Engineer: What is the starting design, and how does it sit?

Target, a DNA 3'-5' helicase sequence from Hexacorallia: MNVRKAINAGLTKLGFKEIRENQRKVVEAYVSGRDVLMVAPTSSGKSLTFHIAAFVLDFYKHGERDLVDTVCLVIFPLLSLMKDQMSILREKGVKAVVLGPETSVTENEEASEGKYNLVFTSPEALFGSHLSTKLALQNKIQAVFIDEVHCVAKWLGFFFLII

Starting binder, 75 residues: MRDRDIRIVLFADEADLRRRFRISGPAALDPDEIYNVADDEDDLDDPDDDGNFGIRIVRKIDDTIAEVEIYRRDR

Predicted complex (target, then binder):
């Protein structure tokens, strides 16, 4: 089925050799249009599930194409965790950005225009500024990953208004 | 108005679930279980405050993964 093909395409494109069963189950669920909860210990390998997301979702919707313009948003409580993730992704050729206090005007504009496939940010940076409104208007966000569900509790209601 | 095709994927570690949702041991993820999520541990001590949103288990995939419904609490 198209879901398995999309996952395999993402793994191959991004140079991942294998996917674990728990990772695959999460990816299959969200590609199929479901909201998902994963109860994951530290070092569960959850990062793969969002590292491949924009490409997998784009392939599922459009098939293989040269321009991938699907956007996935990843919400982390701490900027230091995001920078490690971004470094890994950029080595694999993924267009990723961390949005926070140190983000340049240019990067903010490009993120708002949907030019990054994977956008890492904190709840405060996303919802304490105009960024959430601008991202919603781009109509390119296909998935939102919340690294620790409690970190967005007071903001998730606001997020529902945007969607 | 946008089509409703945005997927939400939530991660939680077991220790936070136990403390914040007051669950003894691993979450069962049985259908129709509801986990209330609050922005602070102290908010869970208020008997009138069930948190800001709920996560309802729709279907168990395995011991650690479930399809869910996420809903906002109105009070």

Analyst: All structures and outcomes here are model predictions and may not reflect real binding. The binder's first strand, R7 to A12, pairs with two target strands, around V36 and V144. Binder residues T64 to V68 pair along the other side of the target's D35 to V39.

Engineer: The starting design is our first template. With N52P, I61V and V68R, does it hold on as well as before?

Analyst: No, it is predicted to hold on far less well. Binder V68 made a backbone hydrogen bond with the target's D35 and rested against V36, whereas arginine keeps no steady contact. V61 leaves the target's K25, P52 makes no lasting contact, and the pose shifts. Disrupted strand pairing is a plausible cause, though the mutations cannot be separated.

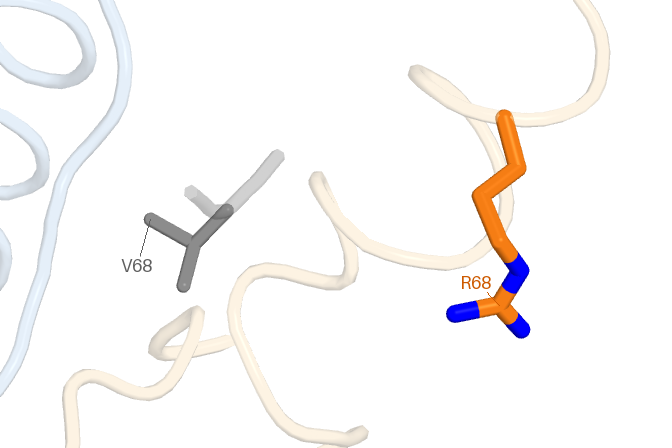
V68R, with the old binder overlaid on the new pose, the old side chain gray and the new orange; target residues, blue in close-ups, are too distant to appear. These views use one predicted model apiece and draw its polar contacts as dashes; only those that persist from model to model count as bonds in the text.

Engineer: Is binding enhanced by D5Y and I8F?

Analyst: No, predicted binding is essentially unaltered. Binder position 5 still only grazes the target. F8 keeps its backbone bonds and reaches the target's hydrophobic V144, F159 and F160. There seems to be room for a ring, but the template stays.

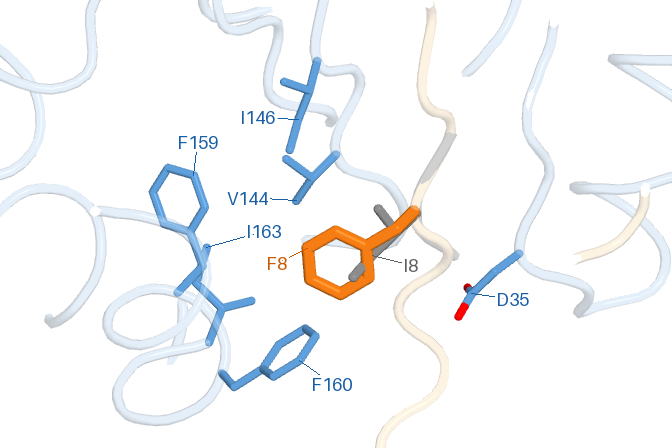
I8F with target D35, V144, F159 and F160.

Engineer: How would the binder fare with D39L and N52L?

Analyst: Likely on par with the template. In the binder's loops, L39 keeps the target's A153 but loses K154, and L52 finds no steady partner. Neither leucine gains a new hydrophobic contact.

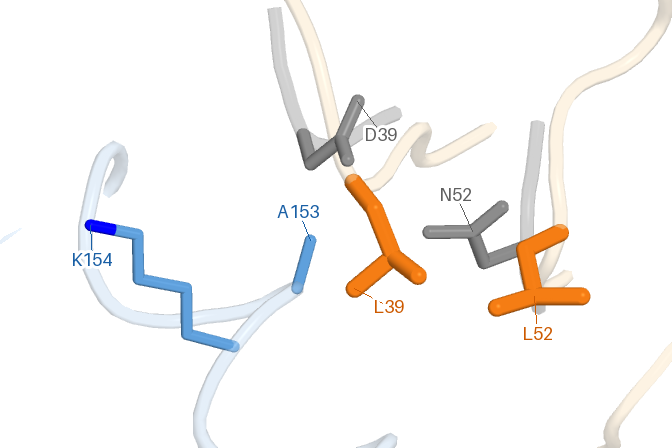
D39L and N52L near target A153 and K154, with the old binder overlaid on the new pose.

Engineer: Which way does binding move with F11A, R20Q and R72P?

Analyst: Neither way, by prediction. Alanine gives up the binder ring's contacts with the target's M38, F50 and F145 but keeps the backbone bonds to I146 and V149. Q20 still touches the target's H150, while P72 leaves F160. The ring appears dispensable here, with the strand still paired.

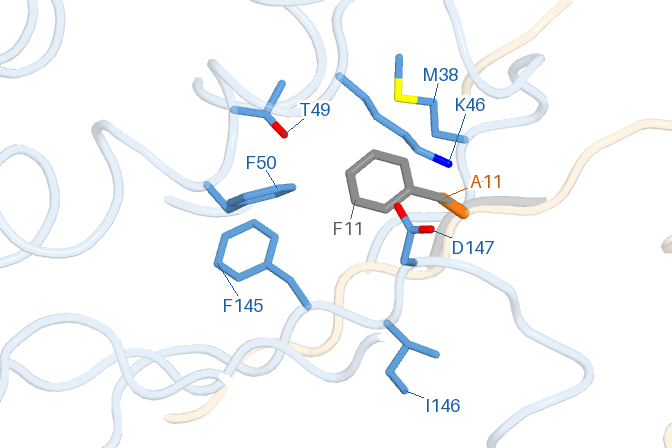
F11A with target M38, K46, F50 and F145.

Engineer: With A12G and A66D, does it hold on as well?

Analyst: No, the modelled hold is weaker. Both binder strand positions keep their backbone bonds, 12 to the target's M38 and A40, and 66 to L37, so the contacts explain little. Glycine and aspartate are generally poor strand formers, which may matter.

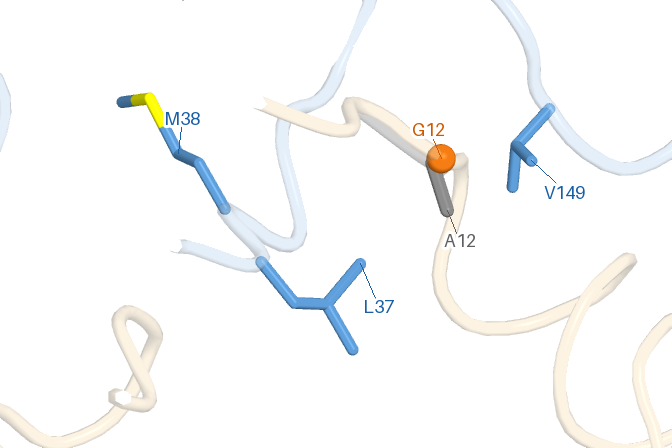
A12G with target L37, M38 and V149.

Engineer: Do D5K and L17V enhance binding?

Analyst: Yes, predicted binding is enhanced, and this becomes the template. K5 hardly meets the target, and V17, in the binder's first helix, touches the target's V39 as leucine did. Nearby, binder E14 gains packing and a backbone bond with the target's A40. The smaller valine may let the helix settle closer, but neither mutation is tested alone.

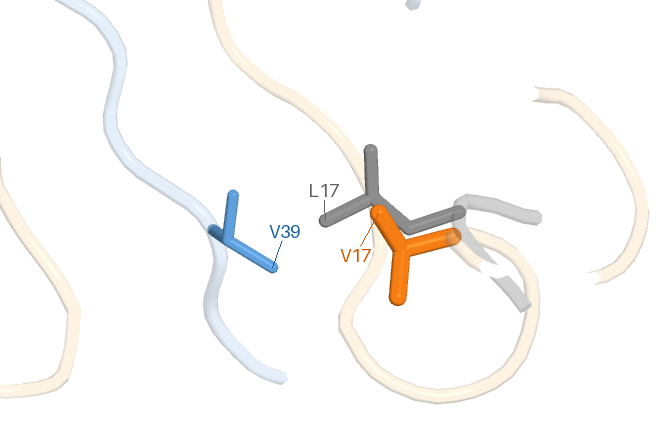
L17V with target V39.

Engineer: How would E14D and V37T fare?

Analyst: Likely worse than the template. Binder E14 lay along the target's V39, A40 and P41. Aspartate only brushes V39 and loses the A40 backbone bond, while T37 keeps its contact with the target's A153. Glutamate's extra length may help seat the helix.

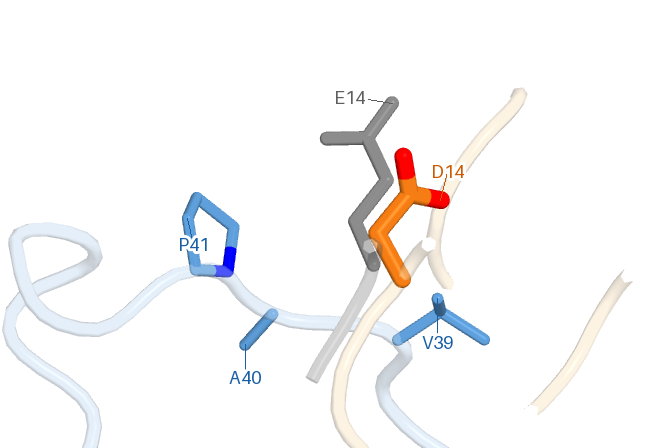
E14D with target V39, A40 and P41.

Engineer: Which direction do A12Y and R72S take binding?

Analyst: Downward, in the prediction. Y12 keeps its backbone bonds and adds contacts with the target's E148, V149 and H150, but binder F21 loses that V149. Position 72 is marginal before and after. The ring may crowd out its neighbours.

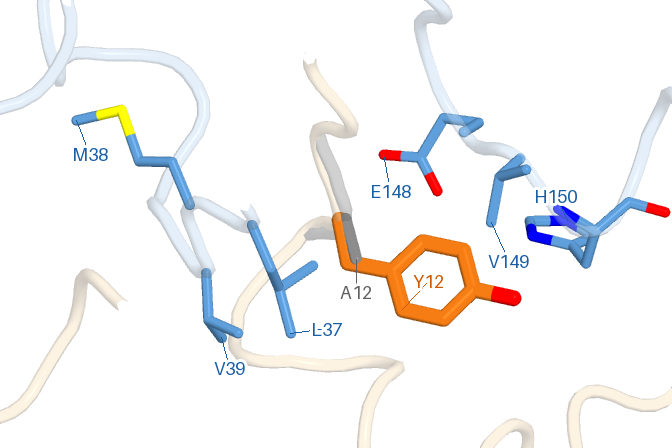
A12Y with target E148, V149 and H150.

Engineer: Does it hold on as well with R4K, F11I and D13Y?

Analyst: No, it is expected to hold on far less well. K4 loses the target's I163, and I11 loses M38 and F145. Y13 trades a hydrogen bond to the target's T42 for one to D147 and spreads over S43, K46 and E148. The pose shifts, and binder E14 stops resting on the target's A40. Added bulk at the strand's end may contribute.

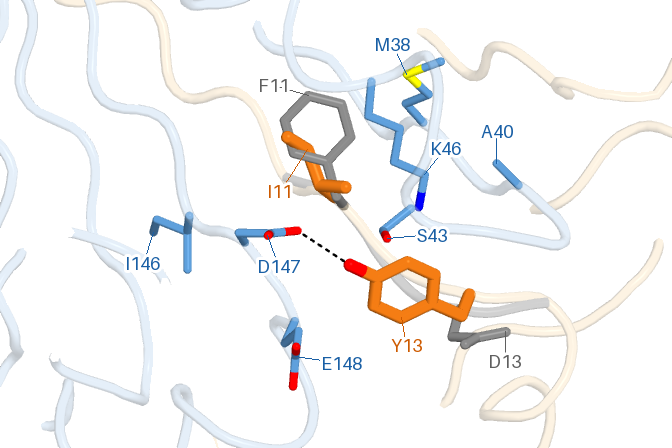
F11I and D13Y with target M38, S43, K46, D147 and E148.

Engineer: Is binding enhanced by I6R, R7L and T64G?

Analyst: Yes, computed binding is enhanced, and all three enter the template. Binder I6 offered only hydrophobic contact. Arginine still lies against the target's I141 and I163, and also hydrogen-bonds to the backbone of L135, A136, Q138, I141 and I162, a natural role for its long chain and donor-rich tip. L7 gives up arginine's bonds to the target's Y30 and V31 but stays paired and touches A143. G64 keeps its backbone bond to the target's V39. Credit belongs to the set.

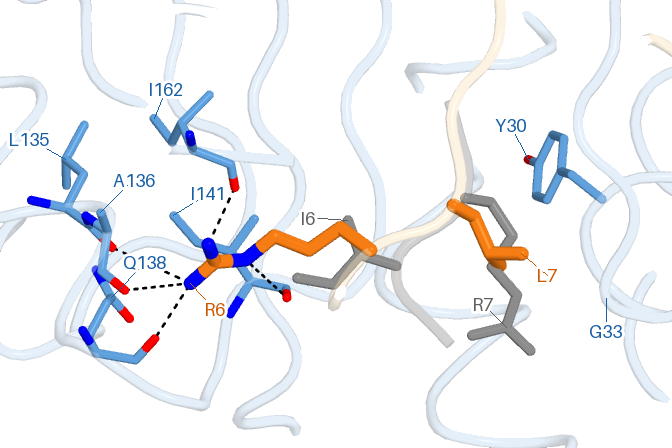
I6R and R7L with target Y30, G33, L135, A136, Q138, I141 and I162.

Engineer: How would the binder fare with F11A and A12P?

Analyst: Likely far worse than the template. Proline has no backbone NH to donate, and P12 loses the bonds to the target's M38 and A40. A11 takes them over, so the strand slips by one residue, and binder R6 loses several hydrogen bonds. Since F11A was tolerated earlier, proline is the stronger suspect.

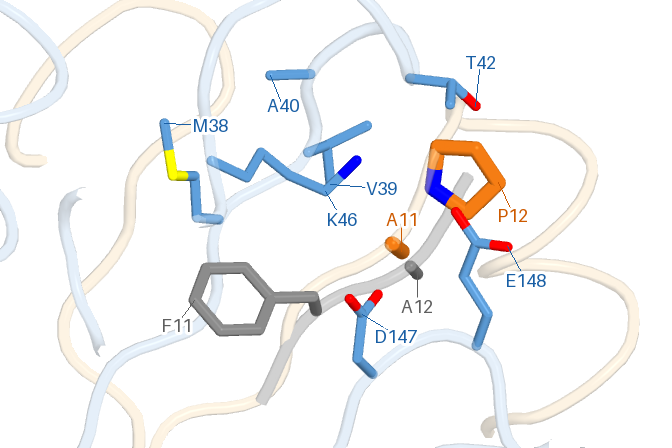
F11A and A12P with target M38, A40, K46 and D147.

Engineer: Which way does binding go with K5P, F11L and V68I?

Analyst: It is predicted to fall. L11 still touches the target's M38, K46 and F50 but loses F145, D147 and the V149 backbone bond. P5 remains peripheral, I68 keeps valine's contacts, and binder R6 loses some hydrogen bonds. Given the tolerated alanine at 11, altered pairing seems a better explanation than the missing ring.

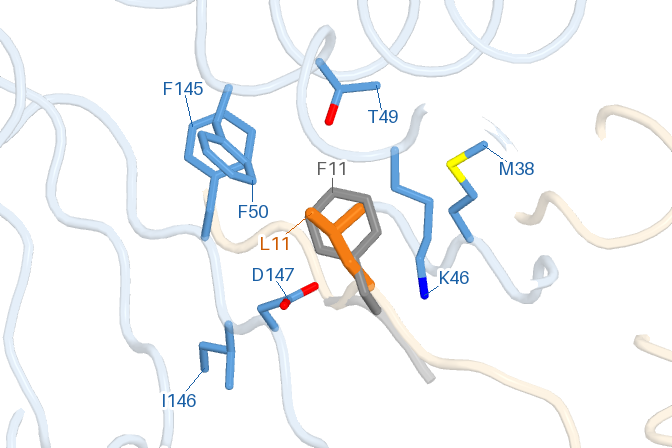
F11L with target M38, K46, F50 and F145.

Engineer: With I8V, V9I and V37I, does it hold on as well?

Analyst: No, the predicted hold weakens. V8 takes over position 9's partners, the target's Y30, F145, V144 and I146, while I9 pairs with V36 and M38. I37 moves from the target's H150 to V152 and L156. Even these conservative mutations put the strand out of register, and binder E14 loses the target's A40.

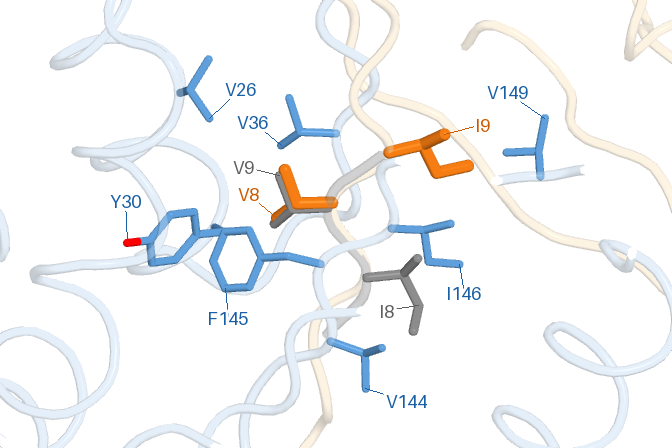
I8V and V9I with target Y30, V36, V144, F145 and I146.

Engineer: Do F11L, V17L and V68I enhance binding?

Analyst: No, modelled binding is diminished. L11 again loses the target's F145, and its V149 backbone bond moves to E148. L17 adds contact with the target's V149, I68 changes little, and binder R6 again sheds bonds. F11L and V68I appear together in both weaker variants, so either could be responsible.

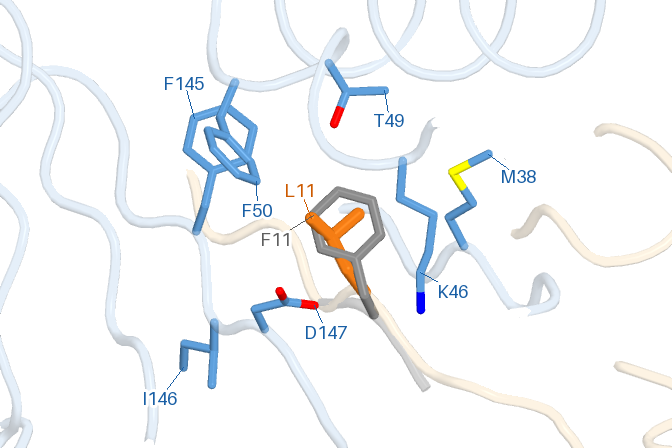
F11L with target M38, F50, F145 and D147.

Engineer: How would L10V and F53S fare?

Analyst: Likely far worse than the template. V10 stays paired but exchanges the target's V149 for V152. Binder F53, on the third strand, covered the target's V149, V152, A153 and L156, whereas serine only skims L156. Both side chains shrink, probably leaving this hydrophobic patch underfilled.

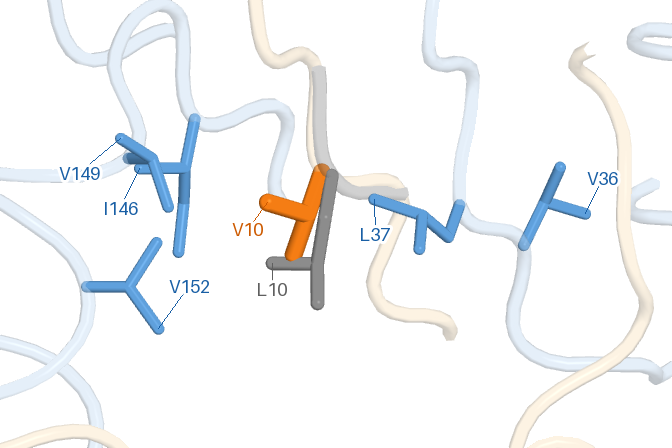
L10V with target L37, I146, V149 and V152.

Engineer: Which way does binding move with R6V and I8L?

Analyst: No clear change is predicted, so the template stays. V6 loses arginine's hydrogen bonds but nestles against the target's I141, A143, V144 and I163. L8 keeps its contacts and adds the target's F159. Hydrophobic packing may compensate, so arginine does not look essential.

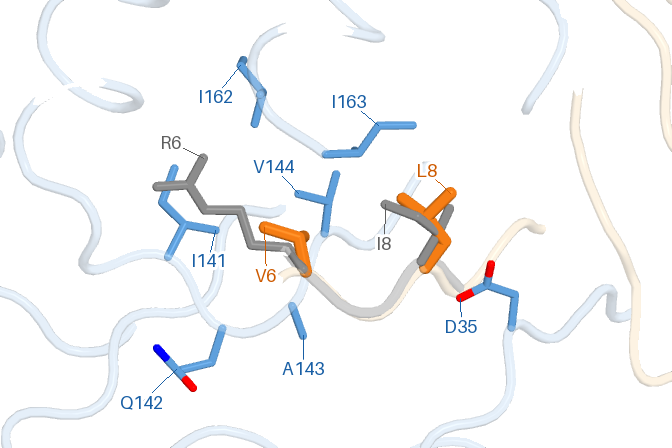
R6V and I8L with target I141, A143, V144 and I163.

Engineer: Does it hold on as well with L10M, F11N and I61L?

Analyst: No, the expected hold is far weaker. M10 moves into F11's former site among the target's M38, K46, F50 and F145, and N11 takes position 12's backbone bonds. L61 stays by the target's K25, adding a backbone bond, but the pose shifts. The site may prefer methionine to polar asparagine, pulling the strand out of register.

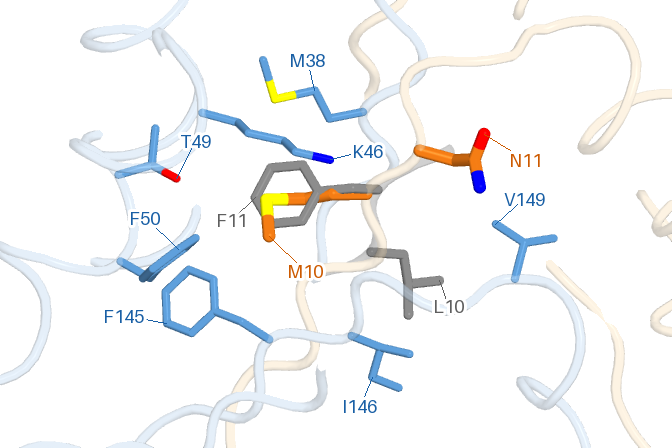
L10M and F11N with target M38, K46, F50 and F145.

Engineer: Which design comes out best overall?

Analyst: The one carrying D5K, L17V, I6R, R7L and T64G. It is predicted to bind better than the start, with a confidently modelled interface.

Final binder: MRDRKRLIVLFADEADVRRRFRISGPAALDPDEIYNVADDEDDLDDPDDDGNFGIRIVRKIDDGIAEVEIYRRDR

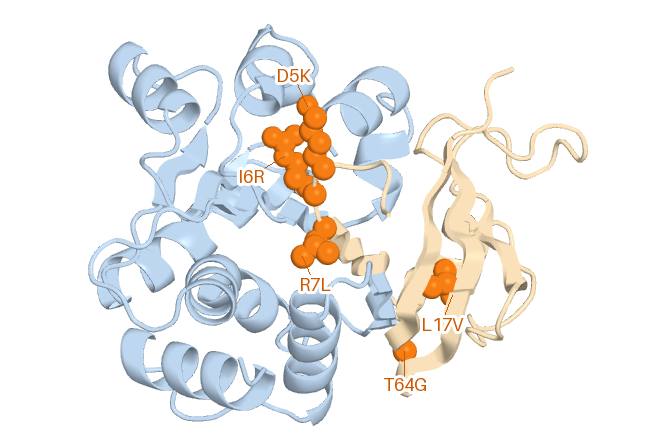
The final complex, target pale blue and binder pale orange, with side chains that differ from the start as orange spheres.

Engineer: What does this target want from a binder?

Analyst: The predictions favor intact strand pairing: binder residues 7 to 12 in register between the target's strands, and 64, 66 and 68 bonded to its V39, L37 and D35.

They favor hydrophobic side chains at binder positions 8 to 10, with L10 and F53 covering the patch around the target's V149. Position 8 accepts isoleucine, leucine or phenylalanine. Position 6 takes arginine, or valine alongside L8. Position 11 suits phenylalanine and tolerated alanine in one combination. Alanine at 12, glutamate at 14 and valine at 17 and 68 are the best-supported choices.

Most evidence comes from combined mutations, but the predictions argue against proline, glycine or tyrosine at 12, charges at 66 or 68, shrinking 10 and 53 together, and anything that makes the first strand slip.